# Design review: a nanobody against a Sphingorhabdus DUF11 domain-containing protein

Target sequence: MISKIKYILASAAVFAAMTSAHAASVELNSKIFVEKTTYLPNGTKRTTLEAPKTILPGDNLVFVVNYKNIEAKAANNIIITNPLPNAVNFVETHDGTEIVSVDGGRMWGKLSSLTVRKPDGTYRPALAGDVTHLRWKLNKSIGAGAGGKLIFRGSVK

Starting nanobody (both chains numbered sequentially): QVQLVESGGGLVQAGGSLRLSCAASGRTIRHYVVAWFRQAPGKEREFVAAVFSYGVTEYADSVKGRFTISRDNAKNTVFLQMNSLKPEDTAVYYCAAGRSSSYWDSSKKYDYWGQGTQVTVSS

Modelled complex:
Amino acid sequence: MISKIKYILASAAVFAAMTSAHAASVELNSKIFVEKTTYLPNGTKRTTLEAPKTILPGDNLVFVVNYKNIEAKAANNIIITNPLPNAVNFVETHDGTEIVSVDGGRMWGKLSSLTVRKPDGTYRPALAGDVTHLRWKLNKSIGAGAGGKLIFRGSVK
Amino acid sequence: QVQLVESGGGLVQAGGSLRLSCAASGRTIRHYVVAWFRQAPGKEREFVAAVFSYGVTEYADSVKGRFTISRDNAKNTVFLQMNSLKPEDTAVYYCAAGRSSSYWDSSKKYDYWGQGTQVTVSS
């Protein structure tokens, strides 16, 4: 049985802006946080998430894509694609279930399986810095009104 | 296999504070959603708070502003700081862990559970 495949693009043209988008049966709501590290008097490191005010090179960012099935029936075979802003290096995702593109969305796979064509025509293994897009294939049914979070970490170039 | 052990429960007066700990063993919980649920006698287990990777959190409305969930991946431990406690917070508090970030407020989506710790808030 061939299930419907639905592509949902979460656009993040502005880092500080929260955006909402609808595609097929799934509503998306994206948030960006800045990781802040402080030190307690005893030298212990504490990390918190804050709303972005000023984003500087080297800052660590946490991206949260909230999704919700807004229809009265289960949604199957949902694909969520998140372009990575040019100013952001990919670091990692919450659970590593994503596939990525390193060529602007043409080819997709696990980062460890991808290569990048060098100017001399040879290839090298792809690195996290090459990532242009993240994609999640949600292989579980998403019940009516149910939702979840796709969470990833980046750093500002 | 993940094993979860709660601690830090006890008796406290209304307005007081407690800090619960959920120590995990067997596997790092770095990539798990870890949540607290609570169950009062005769009631269904209800969601309290969840922490995702990188410190992303969710709270039940009844505890927002009073409770703070946090994680320390180096200690493989999750904490629940409970301030301004009320008698209606009296319950057994359970720590739960799961890989899925969907349905985080449903107990059905968590794979591993602790045995619980009693919190009693007196008037």
């Amino acid at each position: 049985m061939i299930s419907k495949i639905k592509y949902i693009l979460a656009s993040a043209a502005v880092f500080a802006a929260m955006t909402s988008a609808h595609a097929a049966s799934v509503e998306l709501n994206s948030k960006i946080f800045v990781e802040k590290t402080t030190y307690l008097p005893n030298g212990t490191k504490r990390t918190t998430l804050e709303a972005p005010k000023t984003i500087l090179p080297g800052d660590n960012l946490v991206f949260v894509v909230n999704y919700k099935n807004i229809e009265a029936k289960a949604a199957n075979n949902i694909i969520i694609t998140n372009p990575l802003p040019n100013a952001v290096n990919f670091v990692e995702t919450h659970d590593g279930t994503e596939i990525v593109s390193v060529d602007g969305g043409r080819m997709w796979g696990k980062l460890s399986s991808l290569t990048v064509r060098k100017p001399d025509g040879t290839y090298r293994p792809a690195l996290a810095g090459d990532v242009t897009h993240l994609r999640w294939k949600l292989n579980k049914s998403i019940g009516a009104g149910a939702g979840g979070k796709l969470i990833f970490r980046g750093s500002v170039k | 296999q993940v094993q979860l052990v709660e601690s830090g429960g006890g008796l406290v007066q209304a307005g007081g504070s407690l800090r619960l700990s959920c120590a995990a063993s067997g596997r790092t919980i770095r990539h798990y959603v870890v949540a607290w649920f609570r169950q009062a006698p005769g009631k269904e287990r209800e969601f309290v708070a969840a922490v995702f990777s990188y410190g992303v959190t969710e709270y039940a409305d009844s505890v927002k502003g009073r409770f703070t969930i946090s994680r320390d991946n180096a200690k493989n431990t999750v904490f629940l700081q409970m301030n301004s406690l009320k008698p209606e917070d009296t319950a057994v508090y359970y720590c739960a862990a799961g890989r899925s970030s969907s349905y985080w407020d449903s107990s059905k989506k968590y794979d591993y559970w602790g045995q619980g710790t009693q919190v009693t808030v007196s008037s």

Every structure and binding outcome described here was predicted by computation, not measured.

## 1. Val56Glu and Tyr103Ile

After Val56Glu and Tyr103Ile, predicted affinity was far lower, and the starting design remained the reference. Val56 in CDR2 had rested against target Val64, Lys149 and Ile151, while Tyr103 in CDR3 had hydrogen-bonded to the target backbone at Gly143 and Gly147. The variant could not be placed reliably, so a charge on a largely nonpolar patch was only a possible cause.

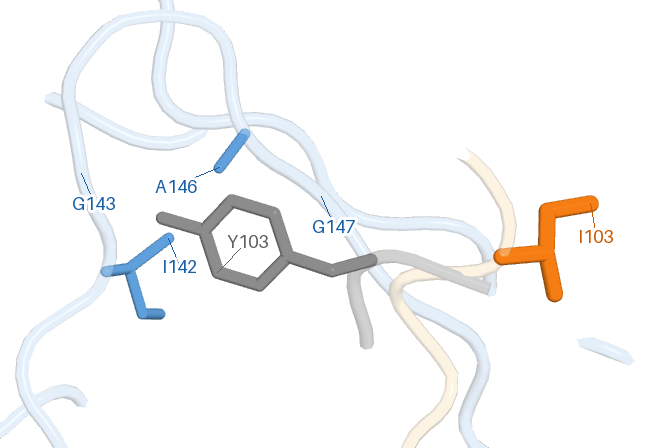
Tyr103Ile, overlaid on the earlier pose, with the old side chain gray, the new orange, and target Ile142, Gly143, Ala146 and Gly147 blue. Here and below, any dashes link polar atoms that lie close in one sampled model; the text follows the consensus of the predictions, so the two can differ.

## 2. His31Thr

In the His31Thr variant, modelled recognition of the target was about equal to that of the reference, which was retained. His31 in CDR1 had hydrogen-bonded to the backbone of target His94, whereas threonine only grazed that residue. The histidine's bond apparently contributed little.

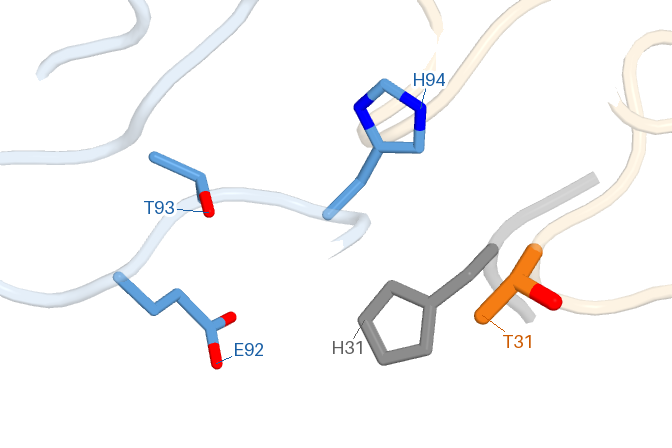
His31Thr beside target Glu92, Thr93 and His94.

## 3. Ser102Met

The Ser102Met variant was a stronger predicted binder than the reference and replaced it. Ser102 in CDR3 had scarcely reached target Tyr67, Gly147 and Gly148. Methionine packed against Tyr67, and its longer nonpolar side chain probably outweighed the contacts that binder Val56 and Ser101 lost with target Lys149.

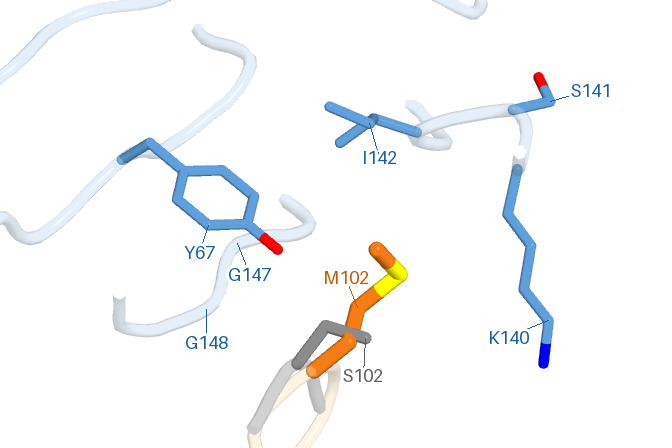
Ser102Met with target Tyr67, Ile142, Gly147 and Gly148.

## 4. Phe52Asp, Arg99Gly and Ser101Arg

Adding Phe52Asp, Arg99Gly and Ser101Arg was predicted to make binding much weaker, and none was kept. Phe52 in CDR2 had covered target Lys149 and Ile151. In CDR3, Ser101 had bonded to that lysine's backbone and Arg99 had brushed target His94. Losing the aromatic packing was a plausible cost, but no dependable pose emerged and the changes could not be separated.

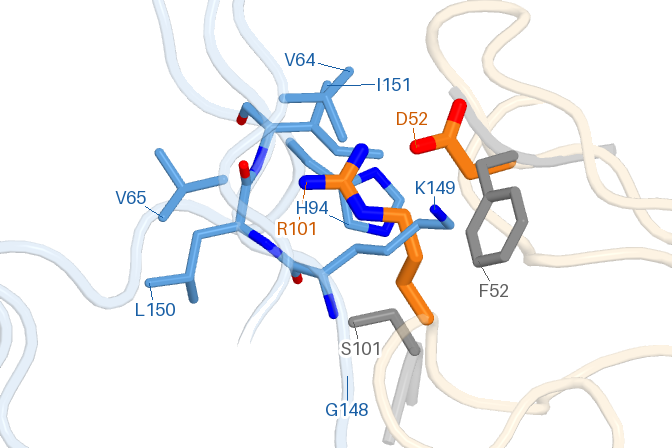
Ser101Arg and Phe52Asp, overlaid on the earlier pose, near target His94, Lys149 and Ile151.

## 5. Tyr54Phe

In terms of predicted binding, Tyr54Phe was an improvement and entered the reference. Tyr54 in CDR2 had packed against target Val62, Glu92, Ile151 and Arg153, hydrogen-bonding to Glu92 and the Thr93 backbone. Phenylalanine gave up those bonds but extended the packing to target Thr93, His94 and Phe152, suggesting that the ring settled better without its hydroxyl. Binder Ser101 also regained its backbone bond with target Lys149.

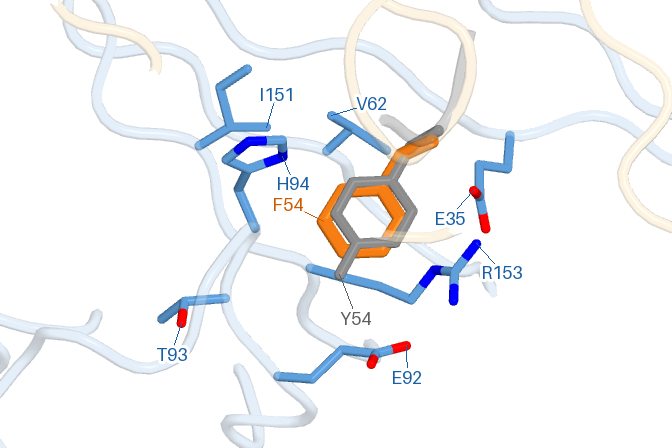
Tyr54Phe among target Val62, Glu92, Thr93, His94, Ile151 and Arg153.

## 6. Ser101Lys and Trp104Leu

After Ser101Lys and Trp104Leu, computed affinity was lower, so the reference stood. Lysine reached target Tyr67, Thr97, Leu138 and Leu150 but lost serine's bonds to the Lys149 backbone. Trp104 had lain against target Gly148 and Lys149, while the smaller leucine found no lasting contact. Either change could have loosened CDR3 from this strand.

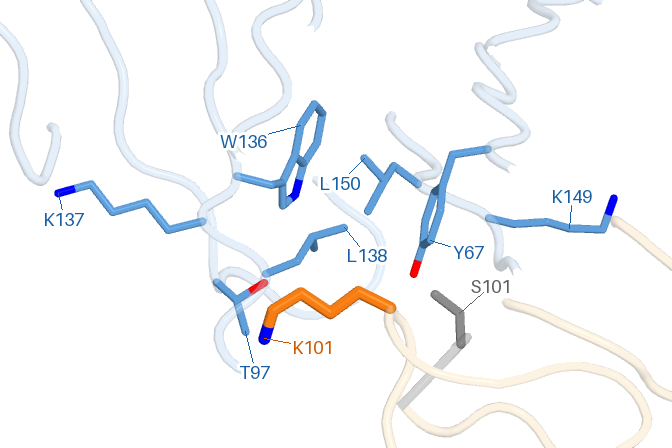
Ser101Lys with target Tyr67, Thr97, Leu138, Lys149 and Leu150.

## 7. Phe52Met and Ser101Val

In the variant with Phe52Met and Ser101Val, predicted recognition was far poorer, and both changes were dropped. Methionine preserved the packing against target Lys149 and Ile151. Valine touched target His94 and Lys149 but made neither of serine's bonds to the Lys149 backbone. The missing hydroxyl may have mattered, although so may the missing ring.

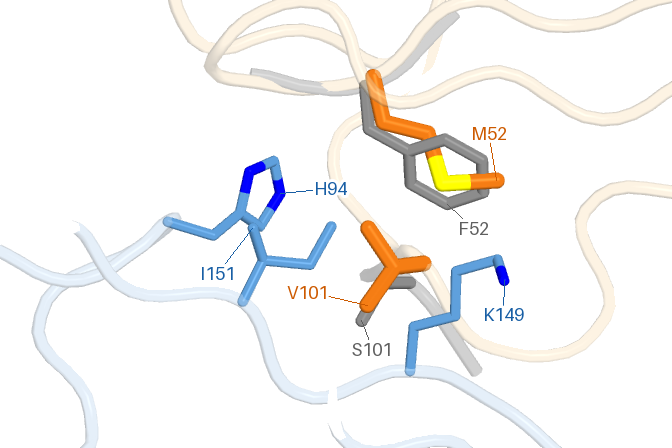
Ser101Val and Phe52Met beside target His94, Lys149 and Ile151.

## 8. Tyr103Pro and Lys109Tyr

The variant with Tyr103Pro and Lys109Tyr, set against the reference, was a stronger modelled binder and took its place. Proline packed against target Ile142, Ala146 and Gly147, while Tyr109 took over Tyr103's hydrogen bonds to the target backbone at Ser141 and Gly143. Replacing Lys109 also removed a positive charge near target Lys140. Together, the two CDR3 changes seemed to relieve repulsion while keeping hold of this loop.

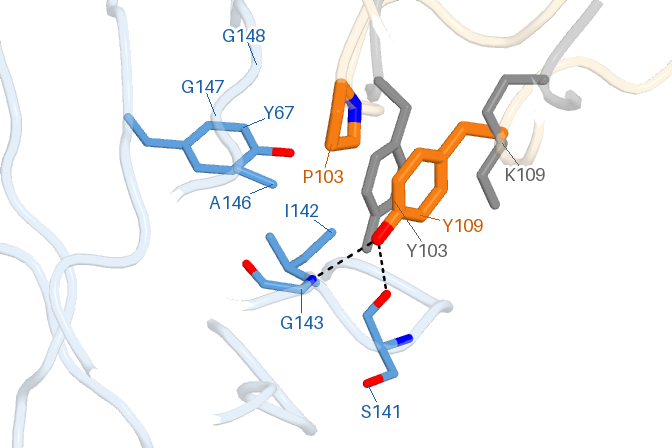
Tyr103Pro and Lys109Tyr with target Ser141, Ile142, Gly143, Ala146 and Gly147.

## 9. His31Arg, Phe54Ile and Ser107Ala

Adding His31Arg, Phe54Ile and Ser107Ala was predicted to tighten binding, and all three were carried forward. Arginine bonded to the backbone of target Thr93 as well as His94, and the backbones of binder Arg30 and Phe52 gained bonds to that histidine as Ser53 lost its own. Ile54 exchanged phenylalanine's broad packing for target Thr47, and position 107 made no stable contact in either form. The rearranged hydrogen bonds may have paid for the lost packing, but no change was isolated.

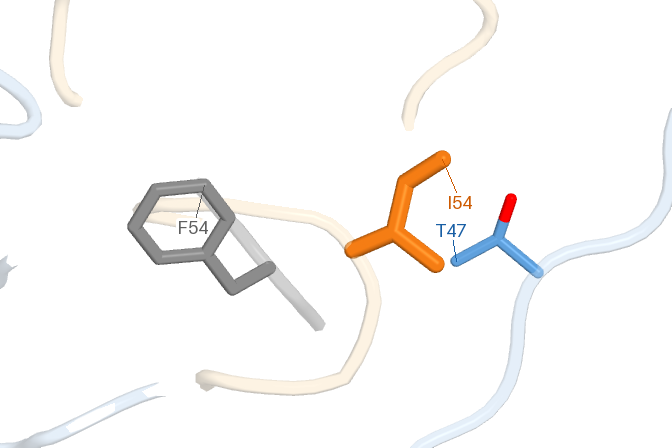
Phe54Ile near target Thr47, with the old binder overlaid on the new pose.

## 10. Arg31Trp and Gly55Met

For computed binding, Arg31Trp with Gly55Met was a step backward and was not kept. Tryptophan lay against target Glu92 and His94 without arginine's hydrogen bonds, and binder Arg30 lost its salt bridge to that glutamate. Gly55 in CDR2 had skimmed target Leu49, but methionine found no consistent partner. Added bulk apparently did not make up for the polar contacts.

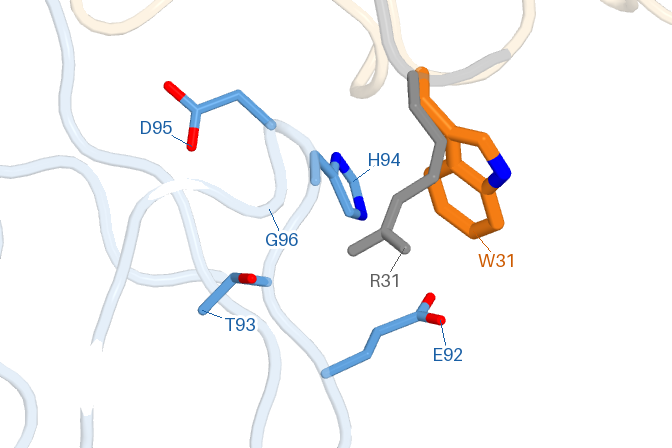
Arg31Trp along target Glu92 to Gly96.

## 11. Tyr32Gly, Ser53Asn and Ser100Tyr

After Tyr32Gly, Ser53Asn and Ser100Tyr, predicted affinity fell sharply, leaving the reference unchanged. Gly32 lost a marginal contact with target His94, while Asn53 packed against it. Tyr100 reached target Leu150 and Ile151 but lacked serine's bonds to His94 and the Lys149 backbone. Binder Arg30 and Phe52 also lost polar contacts, perhaps through crowding or a less well supported CDR1.

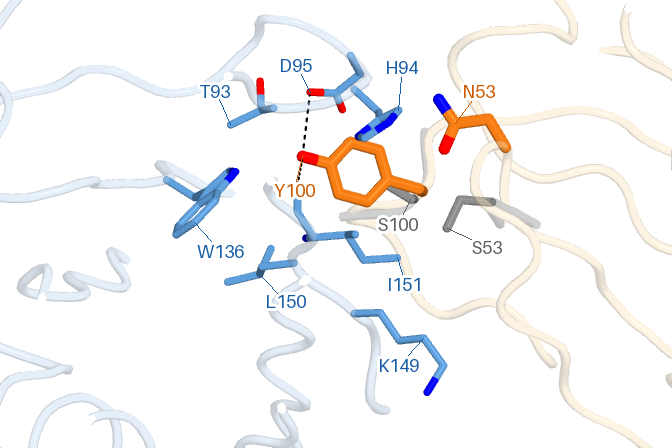
Ser100Tyr and Ser53Asn with target His94, Asp95, Lys149, Leu150 and Ile151.

## 12. Phe52Leu, Ser53Gln and Pro103Val

With Phe52Leu, Ser53Gln and Pro103Val, modelled recognition was far poorer than in the reference, which stayed. Phe52 had packed against target Lys149 and Ile151, and Pro103 against target Ile142, Ala146 and Gly147, while Ser53 had made only glancing contacts. The variant's placement was too uncertain for contacts to explain the result.

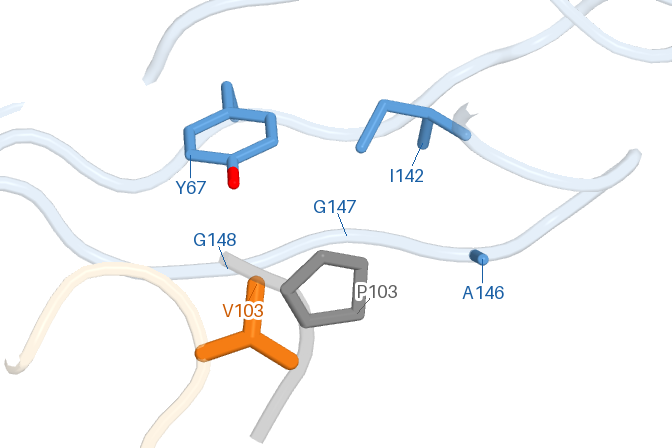
Pro103Val near target Tyr67, Ile142, Ala146 and Gly147.

## 13. Tyr109Ile

The Tyr109Ile variant was a much weaker predicted binder than the reference and was set aside. Tyrosine had packed against target Ile142 and bonded to the Ser141 and Gly143 backbone. Isoleucine, shorter and without a hydroxyl, held none of these, and binder Ser100 lost bonds to target His94 and Asp95. This suggested that tyrosine did more here than remove a positive charge.

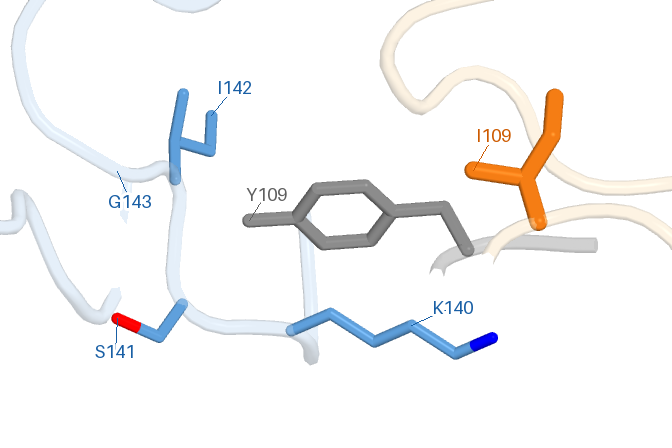
Tyr109Ile beside target Lys140 to Gly143.

## 14. Ser101Asn, Pro103Ile and Tyr109Gln

Adding Ser101Asn, Pro103Ile and Tyr109Gln made computed binding far weaker, so the reference held. Asparagine lost serine's bonds to target Tyr67 and Asp95, isoleucine retained only target Ala146, and glutamine merely grazed target Lys140 in place of tyrosine's loop contacts. The cost was probably shared across CDR3.

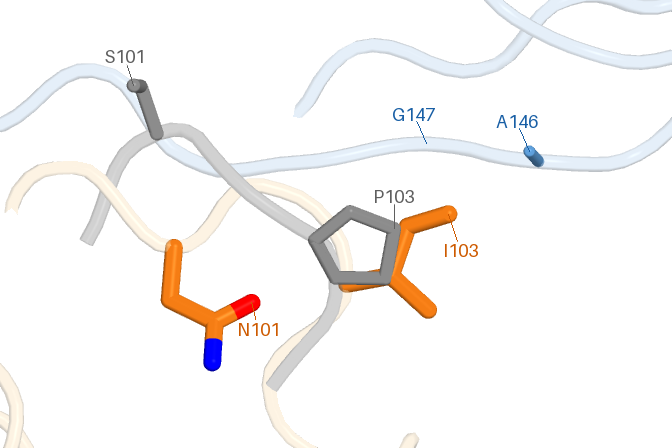
Ser101Asn and Pro103Ile near target Ala146 and Gly147, with the old binder overlaid on the new pose.

## 15. Val33Gln

In terms of predicted binding, Val33Gln was a step backward and was discarded. Both side chains at this CDR1 position hardly met target His94, so direct contacts did not explain the result. Binder Arg30 and Arg99 lost bonds to target His94 and Asp95 respectively, hinting at an indirect shift.

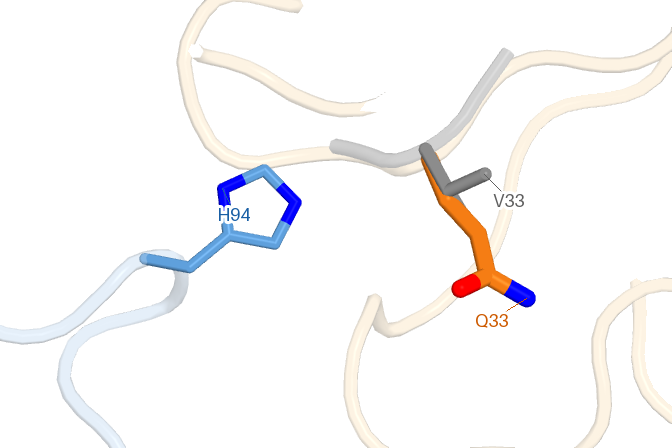
Val33Gln beside target His94.

## 16. Arg31Met

After Arg31Met, modelled affinity was lower, and arginine stayed. Methionine packed against target His94, but its side chain could not donate hydrogen bonds to the Thr93 and His94 backbone. As in the tryptophan variant, binder Arg30 and Phe52 lost their bonds to that histidine. Although His31 had been dispensable earlier, arginine appeared to support this later network.

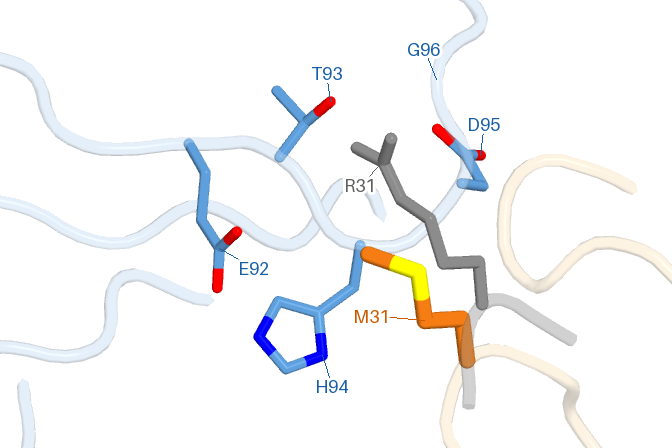
Arg31Met along target Glu92 to Gly96.

## The resulting design

The best design was variant 9, carrying His31Arg, Tyr54Ile, Ser102Met, Tyr103Pro, Ser107Ala and Lys109Tyr. Its predicted binding was far better than that of the starting nanobody, and its interface was modelled with confidence.

Final sequence: QVQLVESGGGLVQAGGSLRLSCAASGRTIRRYVVAWFRQAPGKEREFVAAVFSIGVTEYADSVKGRFTISRDNAKNTVFLQMNSLKPEDTAVYYCAAGRSSMPWDSAKYYDYWGQGTQVTVSS

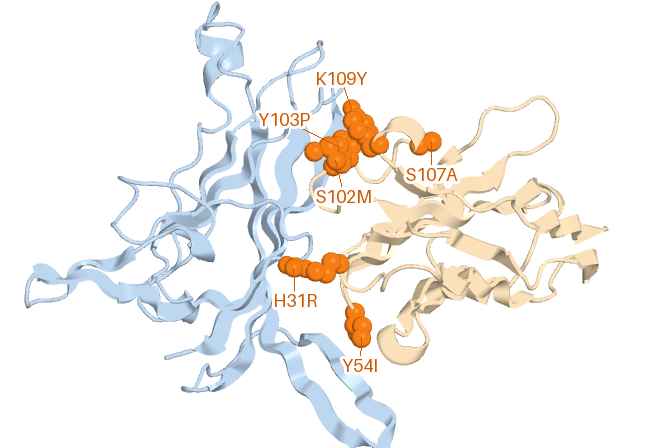
The final complex, with the target pale blue, the binder pale orange and the changed side chains as orange spheres.

## What this target wants from a binder

Around target Glu92 to Asp95, the predictions favored polar partners: Arg30 for a salt bridge, Arg31 for backbone hydrogen bonds, and small serines at binder positions 100 and 101. At target Lys149, they favored packing from binder Phe52 and Val56 and a salt bridge from Glu58. Around target Ile142, they favored nonpolar Met102 and Pro103, with Tyr109 bonding to the loop backbone and Asp111 pairing with target Lys140. Binder position 54 accepted nonpolar side chains.

The single changes that lowered predicted binding, and so were the clearest to avoid, were Tyr109Ile, Arg31Met and Val33Gln. Every variant replacing binder Phe52 or Ser101 also fared worse, although those changes were never tested alone.